An arginine on a helix of sirohydrochlorin cobaltochelatase from Methanomicrobia is the landmark of the site that an antibody Fv is modelled to bind here. The structures and outcomes that follow are all computed, and none has been checked by experiment.

Target sequence: MEREKFGLLVVGHGSSMPYNKELIEEIAGKISRRLPDAVTRTGFMNINSPTIKDGIDSFKGTGVRKIVVFPLFLARGVHTTEDVPRLIGLKEGQKRIAYNGYDIIYADPLGPDDLIAELSCRRIKQAIEVNGS

Starting Fv: VH: EVQLVESGGGLVQPGGSLRLSCAASGFTIDDYVMHWVRQAPGKGLEWVASIYSGNDEIYYADSVKGRFTISADTSKNTAYLQMNSLRAEDTAVYYCAREKTKVPFTGNLAYWGQGTLVTVSS VL: DIQMTQSPSSLSASVGDRVTITCRASQSVSSELAWYQQKPGKAPKLLIYSTSTLRSGVPSRFSGSRSGTDFTLTISSLQPEDFATYYCQQIGYSSGITLTFGQGTKVEIK

In silico complex, binder last:
């Protein structure tokens, strides 16, 4: 396997409250540590900075030619099928596009994964242990 | 508690060398971008260099490229700035700073040390 | 090459005054712009990041905004502890990562 670095843009929704941006940034940092071949940045659809455009532009000077855009959303929906693709110029159903000299690959959202169910169970048990007796 | 403590400043002749240290506590330095920022006496702030040791991303200001080397030693939780071929215009208080979040290169310098003075004089 | 020009370079004001400081980018830049406060002999302190987001613990009298290439720091009612020098700072990507500070604005007692 080639060890060429790639850009990773972790995309969040954005919100007037700070909590969404803080969550997305914290998870993006955790991903960055687990994928050392990735140059990791964030971008937001709405309200917060950096915008998705700002995020893509932040790969300038890093030498990457391929950028994976990962929508950090639980499920497929309007944001993952329409809103984020539109902001990067993808047509419906496309997963790849040339954009500003980059090869952009659009990743799937998390979806229904056993790991999400496992994490959910841990949160439920924690709530019982902390607040129940 | 996040703390940054710079050391290694002092008086040095032009053409000389110094190594600055930034000892970090309260976090693991390879999780965050670390920056060096300097301030000449009576002047404004000037960015010098940055390192994200999580993937070895390193950047320098044009004024120091080829003369300064930023590095980190995760076993000592310490960042370094090796300064070679020093000039009078490098005279400044040197601060180390950490970014606010673990996302690399958001440019939000949330934690700063006290600074260490470097004087380059004949 | 992106330059950040702060204005004014200094100003005199009284407690209770509304103070406005402008930082102009030489070209269009991202909204990742920060404001710092620095008192003599002290390290800078981050006040605002991402143009308008107050750091936790920063008083609500501070606010940040943007219009085009102009970024503004406003102190709605100046307090004695606000006499300091203020810097804007942005991150640029055109030739790799660069951080650029404005020249600073000194806020003095009238």
């Amino acid at each position: 396997m080639e060890r060429e670095k790639f850009g990773l843009l972790v995309v969040g929704h954005g919100s007037s409250m700070p909590y969404n941006k803080e969550l997305i940034e914290e998870i993006a940092g955790k991903i960055s540590r687990r994928l050392p071949d990735a140059v990791t940045r964030t971008g937001f659809m709405n309200i917060n900075s950096p915008t998705i455009k700002d995020g893509i532009d932040s790969f300038k000077g890093t030498g990457v030619r391929k950028i994976v855009v990962f929508p950090l959303f639980l499920a497929r929906g309007v944001h993952t099928t329409e809103d984020v693709p539109r902001l990067i110029g993808l047509k419906e159903g496309q997963k790849r596009i040339a954009y500003n000299g980059y090869d952009i690959i659009y990743a799937d959202p998390l979806g229904p994964d056993d790991l999400i169910a496992e994490l959910s169970c841990r949160r439920i048990k924690q709530a019982i242990e902390v607040n129940g007796s | 508690e996040v703390q940054l403590v710079e050391s290694g400043g002092g008086l040095v002749q032009p053409g000389g060398s110094l190594r600055l240290s930034c000892a970090a506590s309260g976090f693991t330095i390879d999780d965050y971008v670390m920056h060096w920022v300097r301030q000449a006496p009576g002047k404004g702030l000037e960015w010098v260099a940055s390192i994200y040791s999580g993937n070895d991303e390193i950047y320098y200001a044009d004024s120091v490229k080829g003369r300064f080397t930023i590095s980190a030693d995760t076993s000592k939780n310490t960042a370094y700035l090796q300064m070679n071929s020093l000039r009078a215009e490098d005279t400044a208080v040197y601060y180390c700073a950490r970014e606010k979040t673990k996302v690399p290169f958001t440019g939000n310098l949330a934690y700063w040390g006290q600074g260490t003075l470097v004087t380059v004089s004949s | 090459d992106i330059q950040m020009t702060q204005s004014p370079s200094s100003l005199s004001a009284s407690v209770g005054d509304r103070v406005t400081i402008t930082c102009r980018a030489s070209q269009s830049v991202s909204s990742e712009l920060a404001w710092y406060q620095q008192k003599p002999g002290k390290a800078p302190k981050l006040l605002i990041y991402s143009t308008s987001t107050l750091r936790s613990g920063v008083p609500s009298r501070f606010s940040g905004s943007r219009s085009g290439t102009d970024f503004t720091l406003t102190i709605s009612s100046l307090q004695p502890e606000d006499f300091a020098t203020y810097y804007c700072q942005q991150i640029g990507y055109s030739s790799g990562i660069t951080l650029t500070f404005g020249q600073g604005t000194k806020v003095e007692i009238k």

Numbering is sequential along each chain, and residues without a heavy-chain or light-chain label belong to the target. At the start, that arginine, Arg33, forms salt bridges with heavy-chain Asp30 and Asp31. CDR-H3 lies across the same helix and an adjoining strand, while the light chain meets Lys21, Ser49 and Ser58.

Heavy-chain Val103 to Asn with light-chain Ser94 to Asp yields a binder predicted to grip the target far less firmly than the starting design. The valine, in CDR-H3, rests against Glu25 and Thr42, whereas the serine only grazes Lys60. The mutant cannot be placed reliably. A polar amide may suit the valine's niche poorly, though either mutation could be responsible.

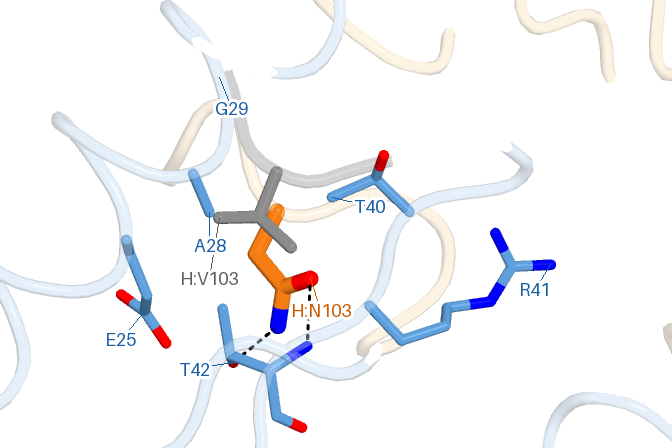
Heavy-chain Val103 to Asn near Glu25 and Thr42, with the old side chain gray, the new one orange and target residues blue. The close-ups each come from a single predicted structure, whose polar contacts are dashed; the text counts only contacts that most of the models share.

Heavy-chain Thr28 to Ser with light-chain Tyr93 to Phe improves predicted binding. Heavy-chain position 28 has no lasting target contact either way, and the CDR-L3 ring leans on Ser58 with or without its hydroxyl. Heavy-chain Asp30 gains packing and a backbone hydrogen bond with Arg33, perhaps through a small adjustment of CDR-H1. This mutant becomes the running best.

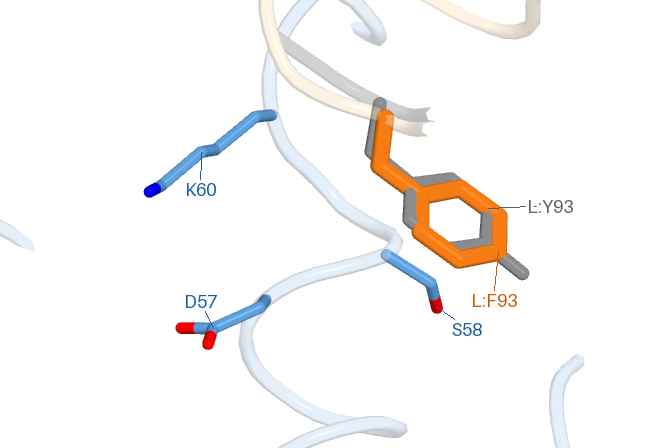
Light-chain Tyr93 to Phe near Asp57, Ser58 and Lys60.

For heavy-chain Tyr52 to His with light-chain Glu32 to Ser and Phe93 to Tyr, predicted affinity shows a steep decline from the running best. Heavy-chain Tyr52 hydrogen-bonds to Ser32, and light-chain Glu32 pairs with Lys21 and hydrogen-bonds to Ser49. No dependable complex emerges. Since the starting design accommodates light-chain Tyr93, suspicion falls on the shortened side chains, especially the loss of the acid.

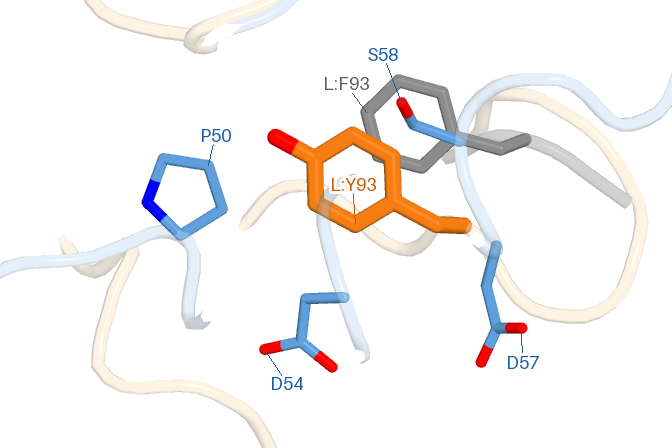
Light-chain Phe93 to Tyr near Pro50, Asp54, Asp57 and Ser58.

It would seem that heavy-chain Phe105 to Gln with light-chain Ser31 to Ile and Gly96 to His leaves predicted affinity much lower. The phenylalanine lies against Arg41, a favorable pairing of ring and cation that glutamine cannot reproduce. Both light-chain positions make only marginal contact, but added bulk there could also explain why the mutant's placement is uncertain.

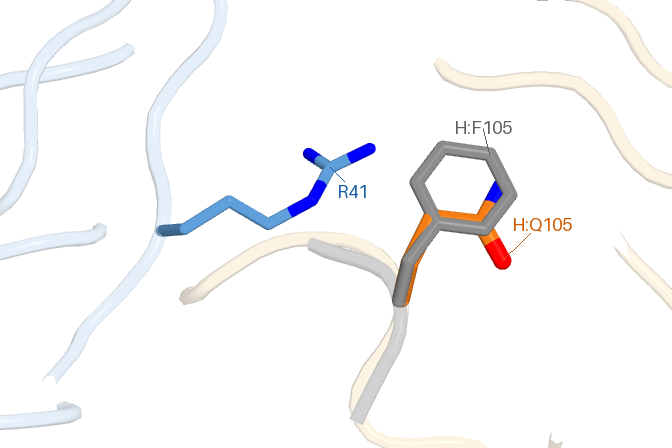
Heavy-chain Phe105 to Gln beside Arg41.

Bearing heavy-chain Asp56 to Thr, the binder is predicted to bind with about unchanged strength. Either residue merely brushes Lys5, so this CDR-H2 charge appears dispensable. The backbone hydrogen bond from heavy-chain Asp30 to Arg33 disappears at no evident cost. The mutation is not kept.

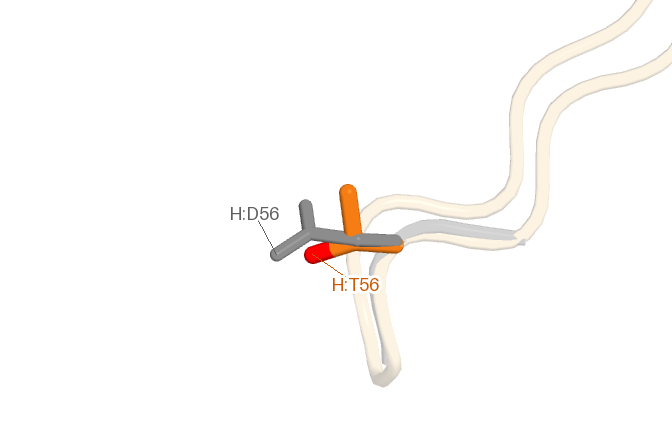
Heavy-chain Asp56 to Thr, with no target residue close enough to draw.

Predicted binding with heavy-chain Gly54 to Leu worsens sharply. The glycine sits in CDR-H2, just within reach of Arg33 and Pro36, and with leucine no reliable binding mode is found. A side chain may crowd the target here or strain a turn that needs glycine's flexibility.

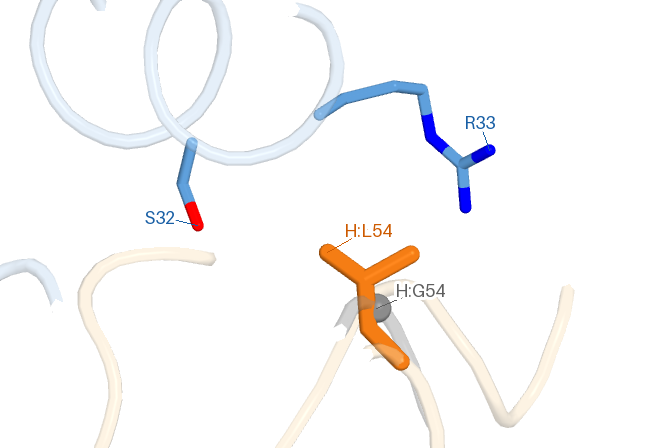
Heavy-chain Gly54 to Leu near Ser32 and Arg33.

Heavy-chain Asp31 to His with heavy-chain Phe105 to Ile yields a binder expected to grip far less firmly than the running best. The first removes a charge partner of Arg33, and the second removes the ring beside Arg41. Either loss could account for the poorly defined complex.

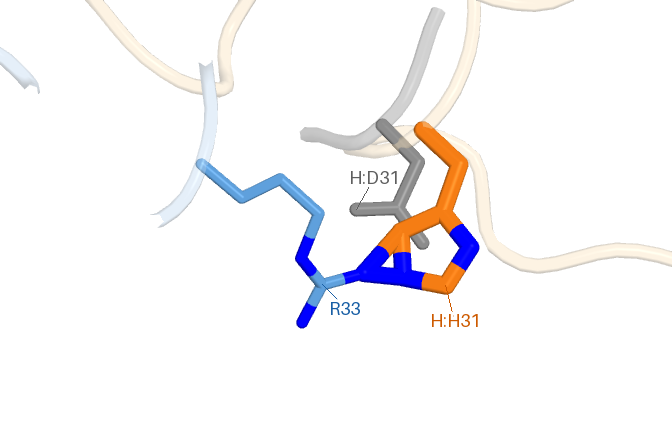
Heavy-chain Asp31 to His beside Arg33.

Heavy-chain Phe105 to Leu with light-chain Ser50 to Thr greatly weakens predicted binding, leaving the mutant's position unresolved. Leucine is hydrophobic but offers Arg41 no aromatic face. The CDR-L2 serine hydrogen-bonds to Lys21, and although threonine keeps a hydroxyl, its methyl group might disturb that geometry.

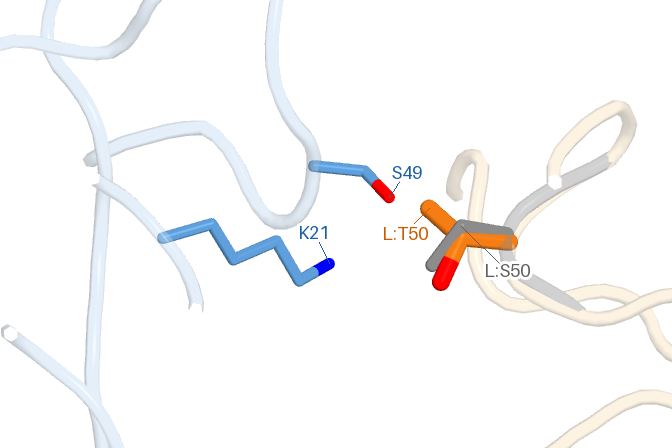
Light-chain Ser50 to Thr near Lys21 and Ser49, laid onto the earlier design's pose.

For heavy-chain Asn55 to Tyr and Phe105 to Asp with light-chain Ser50 to Pro, computed affinity falls far below the running best. The asparagine nestles against Pro36, hydrogen-bonding to the backbone of Ala38 and, through its own backbone, to Lys5. Tyrosine may be too large there, and proline has no hydroxyl for Lys21. An aspartate could in principle pair with Arg41, but no trustworthy complex results.

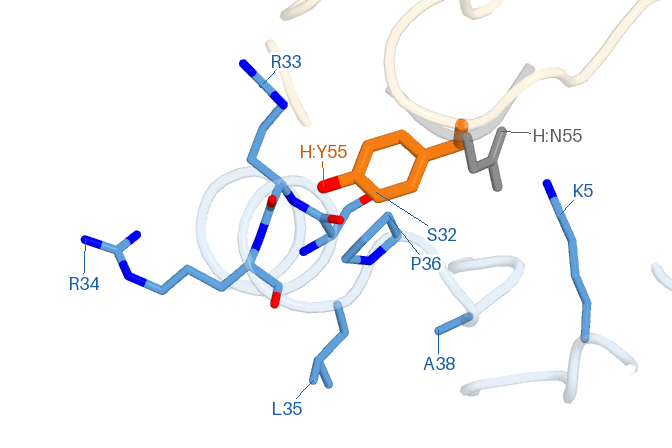
Heavy-chain Asn55 to Tyr near Lys5, Pro36 and Ala38, laid onto the earlier design's pose.

It would seem that heavy-chain Lys102 to Leu leaves predicted affinity higher. The CDR-H3 lysine lies over Gly29, with its positive charge close to that of Lys30. Leucine covers Gly29 and Glu26, and heavy-chain Val103 now reaches Ala28. Relief of repulsion and a closer fit to the helix probably both help. This mutant becomes the running best.

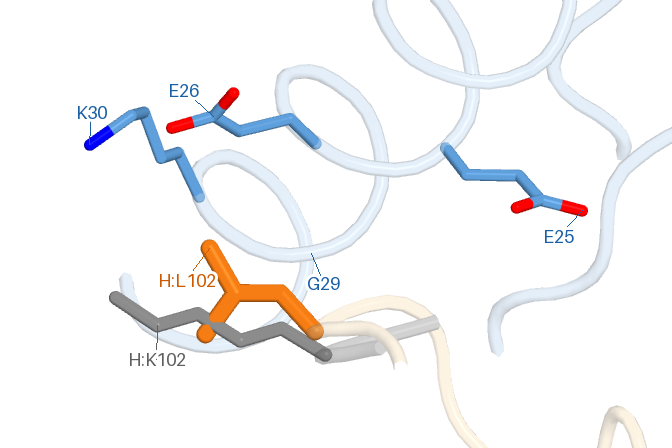
Heavy-chain Lys102 to Leu near Glu26, Gly29 and Lys30.

Bearing heavy-chain Gly54 to Asn and light-chain Phe93 to Leu, the binder is predicted to bind much less strongly. The asparagine only skims Ser32, Arg33 and Pro36, and the leucine keeps the contact with Ser58. Light-chain Tyr49 gains a hydrogen bond to Glu22, but heavy-chain Asp30 loses its Arg33 salt bridge, heavy-chain Val103 leaves Thr42, and light-chain Glu32 loses its Ser49 hydrogen bond. This suggests a shifted interface, plausibly from replacing the glycine.

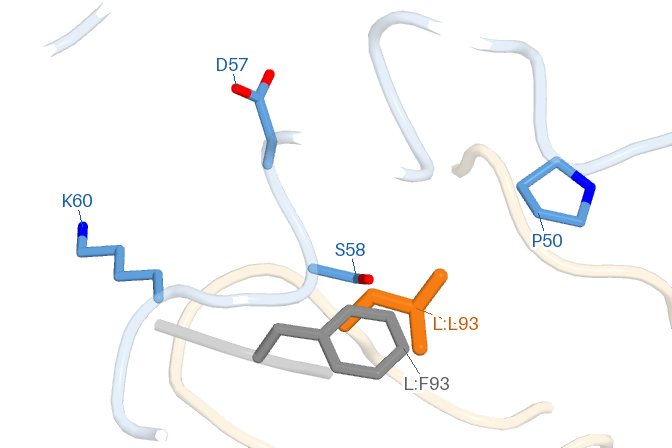
Light-chain Phe93 to Leu near Asp57, Ser58 and Lys60.

Modelled binding with heavy-chain Pro104 to Ala and heavy-chain Phe105 to Leu worsens greatly. The proline makes only glancing contact with Ser32, Thr40 and Arg41, but may stiffen CDR-H3. A looser loop or the missing ring could explain why the mutant finds no settled position.

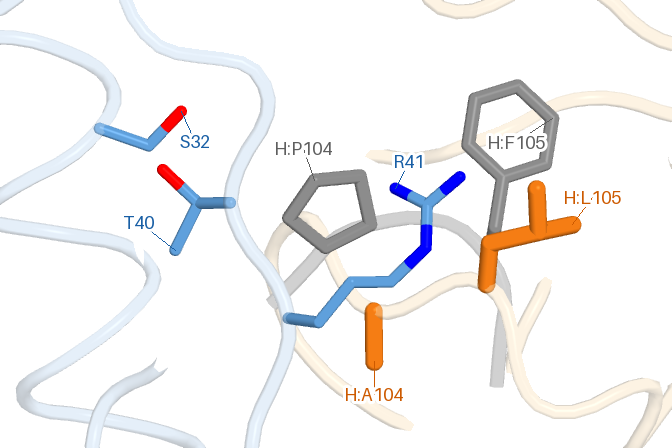
Heavy-chain Pro104 to Ala and Phe105 to Leu near Ser32, Thr40 and Arg41.

Heavy-chain Asn55 to Leu yields a binder predicted to grip far less firmly than the running best, with no credible placement. Leucine is similar in size but cannot hydrogen-bond to the backbone of Ala38. Because this mutation stands alone, it points to the amide itself as important.

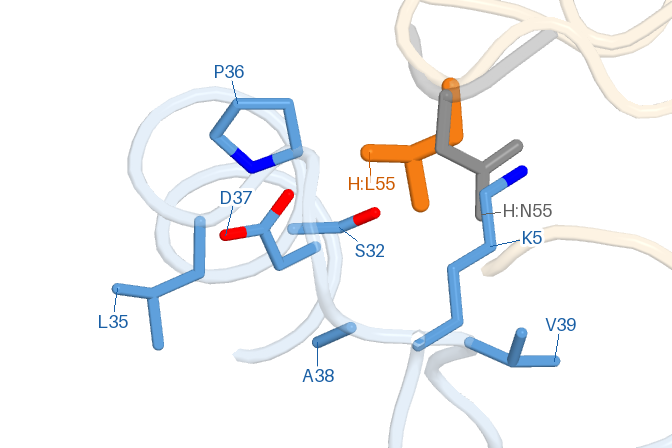
Heavy-chain Asn55 to Leu near Lys5, Pro36 and Ala38, laid onto the earlier design's pose.

Heavy-chain Asp31 to Gln with light-chain Ser30 to Gly severely weakens predicted binding. Neutral glutamine cannot form a salt bridge with Arg33, and glycine lacks the side chain with which the CDR-L1 serine meets Asp54. The complex is ill defined, and the lost charge is the likelier cause.

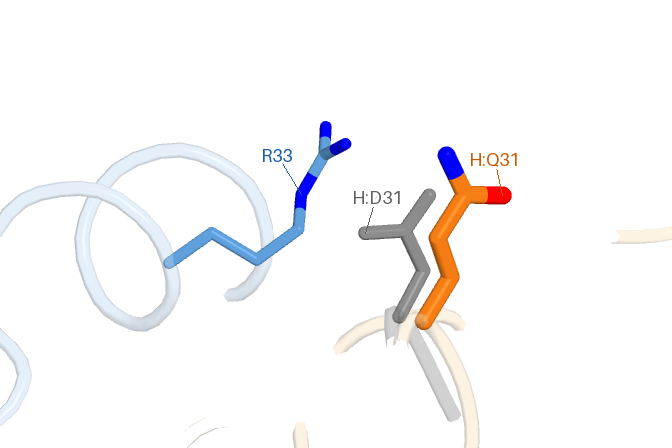
Heavy-chain Asp31 to Gln beside Arg33.

For heavy-chain Ile29 to Val and Thr101 to Ser with light-chain Phe93 to Ser, predicted affinity shows an improvement over the running best. Heavy-chain position 29 stays clear of the target, and light-chain Ser93 maintains the Ser58 contact without a ring. Heavy-chain Ser101 adds a hydrogen bond to Glu25, which the threonine simply rested against. Heavy-chain Lys100 gains a salt bridge with Glu22, and heavy-chain Val103 reaches Thr40. CDR-H3 appears better seated, though no single mutation can be credited. This mutant becomes the running best.

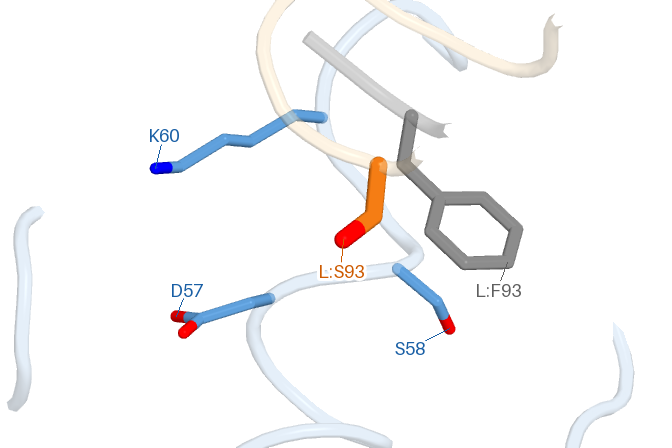
Light-chain Phe93 to Ser near Asp57, Ser58 and Lys60.

It would seem that heavy-chain Leu102 to Asn with light-chain Ser93 to Asp leaves computed affinity much lower. The leucine spans Glu26, Gly29 and Lys30, whereas asparagine retains only Gly29. The aspartate falls away from Ser58, possibly repelled by Asp54 and Asp57. Heavy-chain Val103 also loses its Thr40 contact and a main-chain hydrogen bond with Glu25, and light-chain Glu32 no longer lies against Ser49.

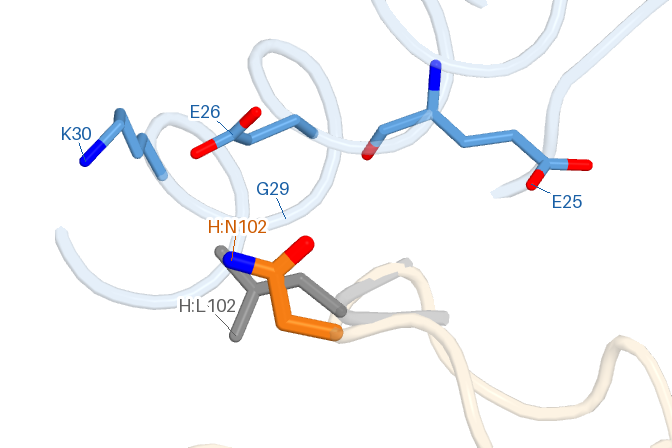
Heavy-chain Leu102 to Asn near Glu26, Gly29 and Lys30.

Bearing heavy-chain Leu102 to Trp and light-chain Tyr49 to Asn, the binder is predicted to bind far less strongly. Tryptophan may be too bulky for the patch over Gly29. The framework tyrosine hardly meets Glu22 but could support neighboring loops. The mutant's orientation is uncertain, so the contacts cannot separate these explanations.

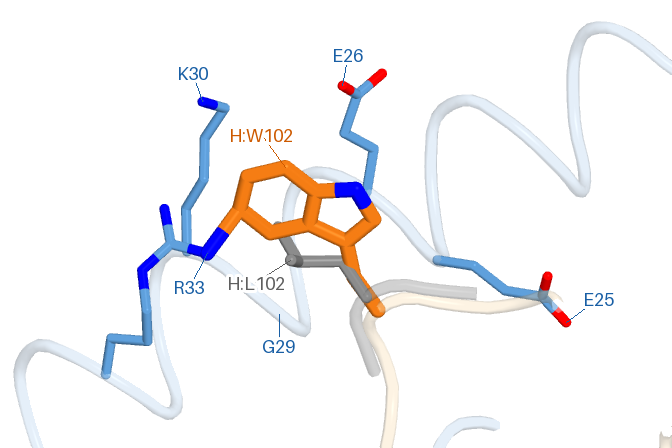
Heavy-chain Leu102 to Trp near Glu26, Gly29, Lys30 and Arg33.

The best design overall carries heavy-chain Thr28 to Ser, Ile29 to Val, Thr101 to Ser and Lys102 to Leu, with light-chain Tyr93 to Ser. It is predicted to bind far better than the start, through a confidently modelled interface.

Final Fv: VH: EVQLVESGGGLVQPGGSLRLSCAASGFSVDDYVMHWVRQAPGKGLEWVASIYSGNDEIYYADSVKGRFTISADTSKNTAYLQMNSLRAEDTAVYYCAREKSLVPFTGNLAYWGQGTLVTVSS VL: DIQMTQSPSSLSASVGDRVTITCRASQSVSSELAWYQQKPGKAPKLLIYSTSTLRSGVPSRFSGSRSGTDFTLTISSLQPEDFATYYCQQIGSSSGITLTFGQGTKVEIK

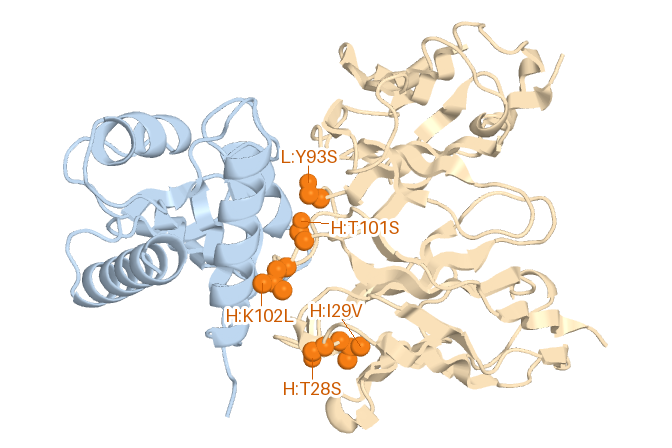
The whole final complex, with the target pale blue, the binder pale orange and side chains that differ from the start as orange spheres.

The predictions favor a CDR-H3 fitted closely to the target helix: heavy-chain Lys100 for Glu22, a small hydroxyl at heavy-chain 101 for Glu25, a medium aliphatic side chain at heavy-chain 102 over Gly29, and heavy-chain Val103 between helix and strand. Around it they favor acids at heavy-chain 30 and 31 for Arg33, heavy-chain Phe105 and Glu57 for Arg41, heavy-chain Tyr52 for Ser32, and light-chain Glu32 and Ser50 for Lys21. Most of these preferences rest on combined mutations or retained contacts. Single mutations give firmer support to heavy-chain Leu102, Gly54 and Asn55, whose amide meets the target backbone. The predictions disfavor positive charge beside Lys30, bulk at heavy-chain 54 and, more tentatively, loss of the ring beside Arg41, a polar or oversized residue at heavy-chain 102, and an acid at light-chain 93.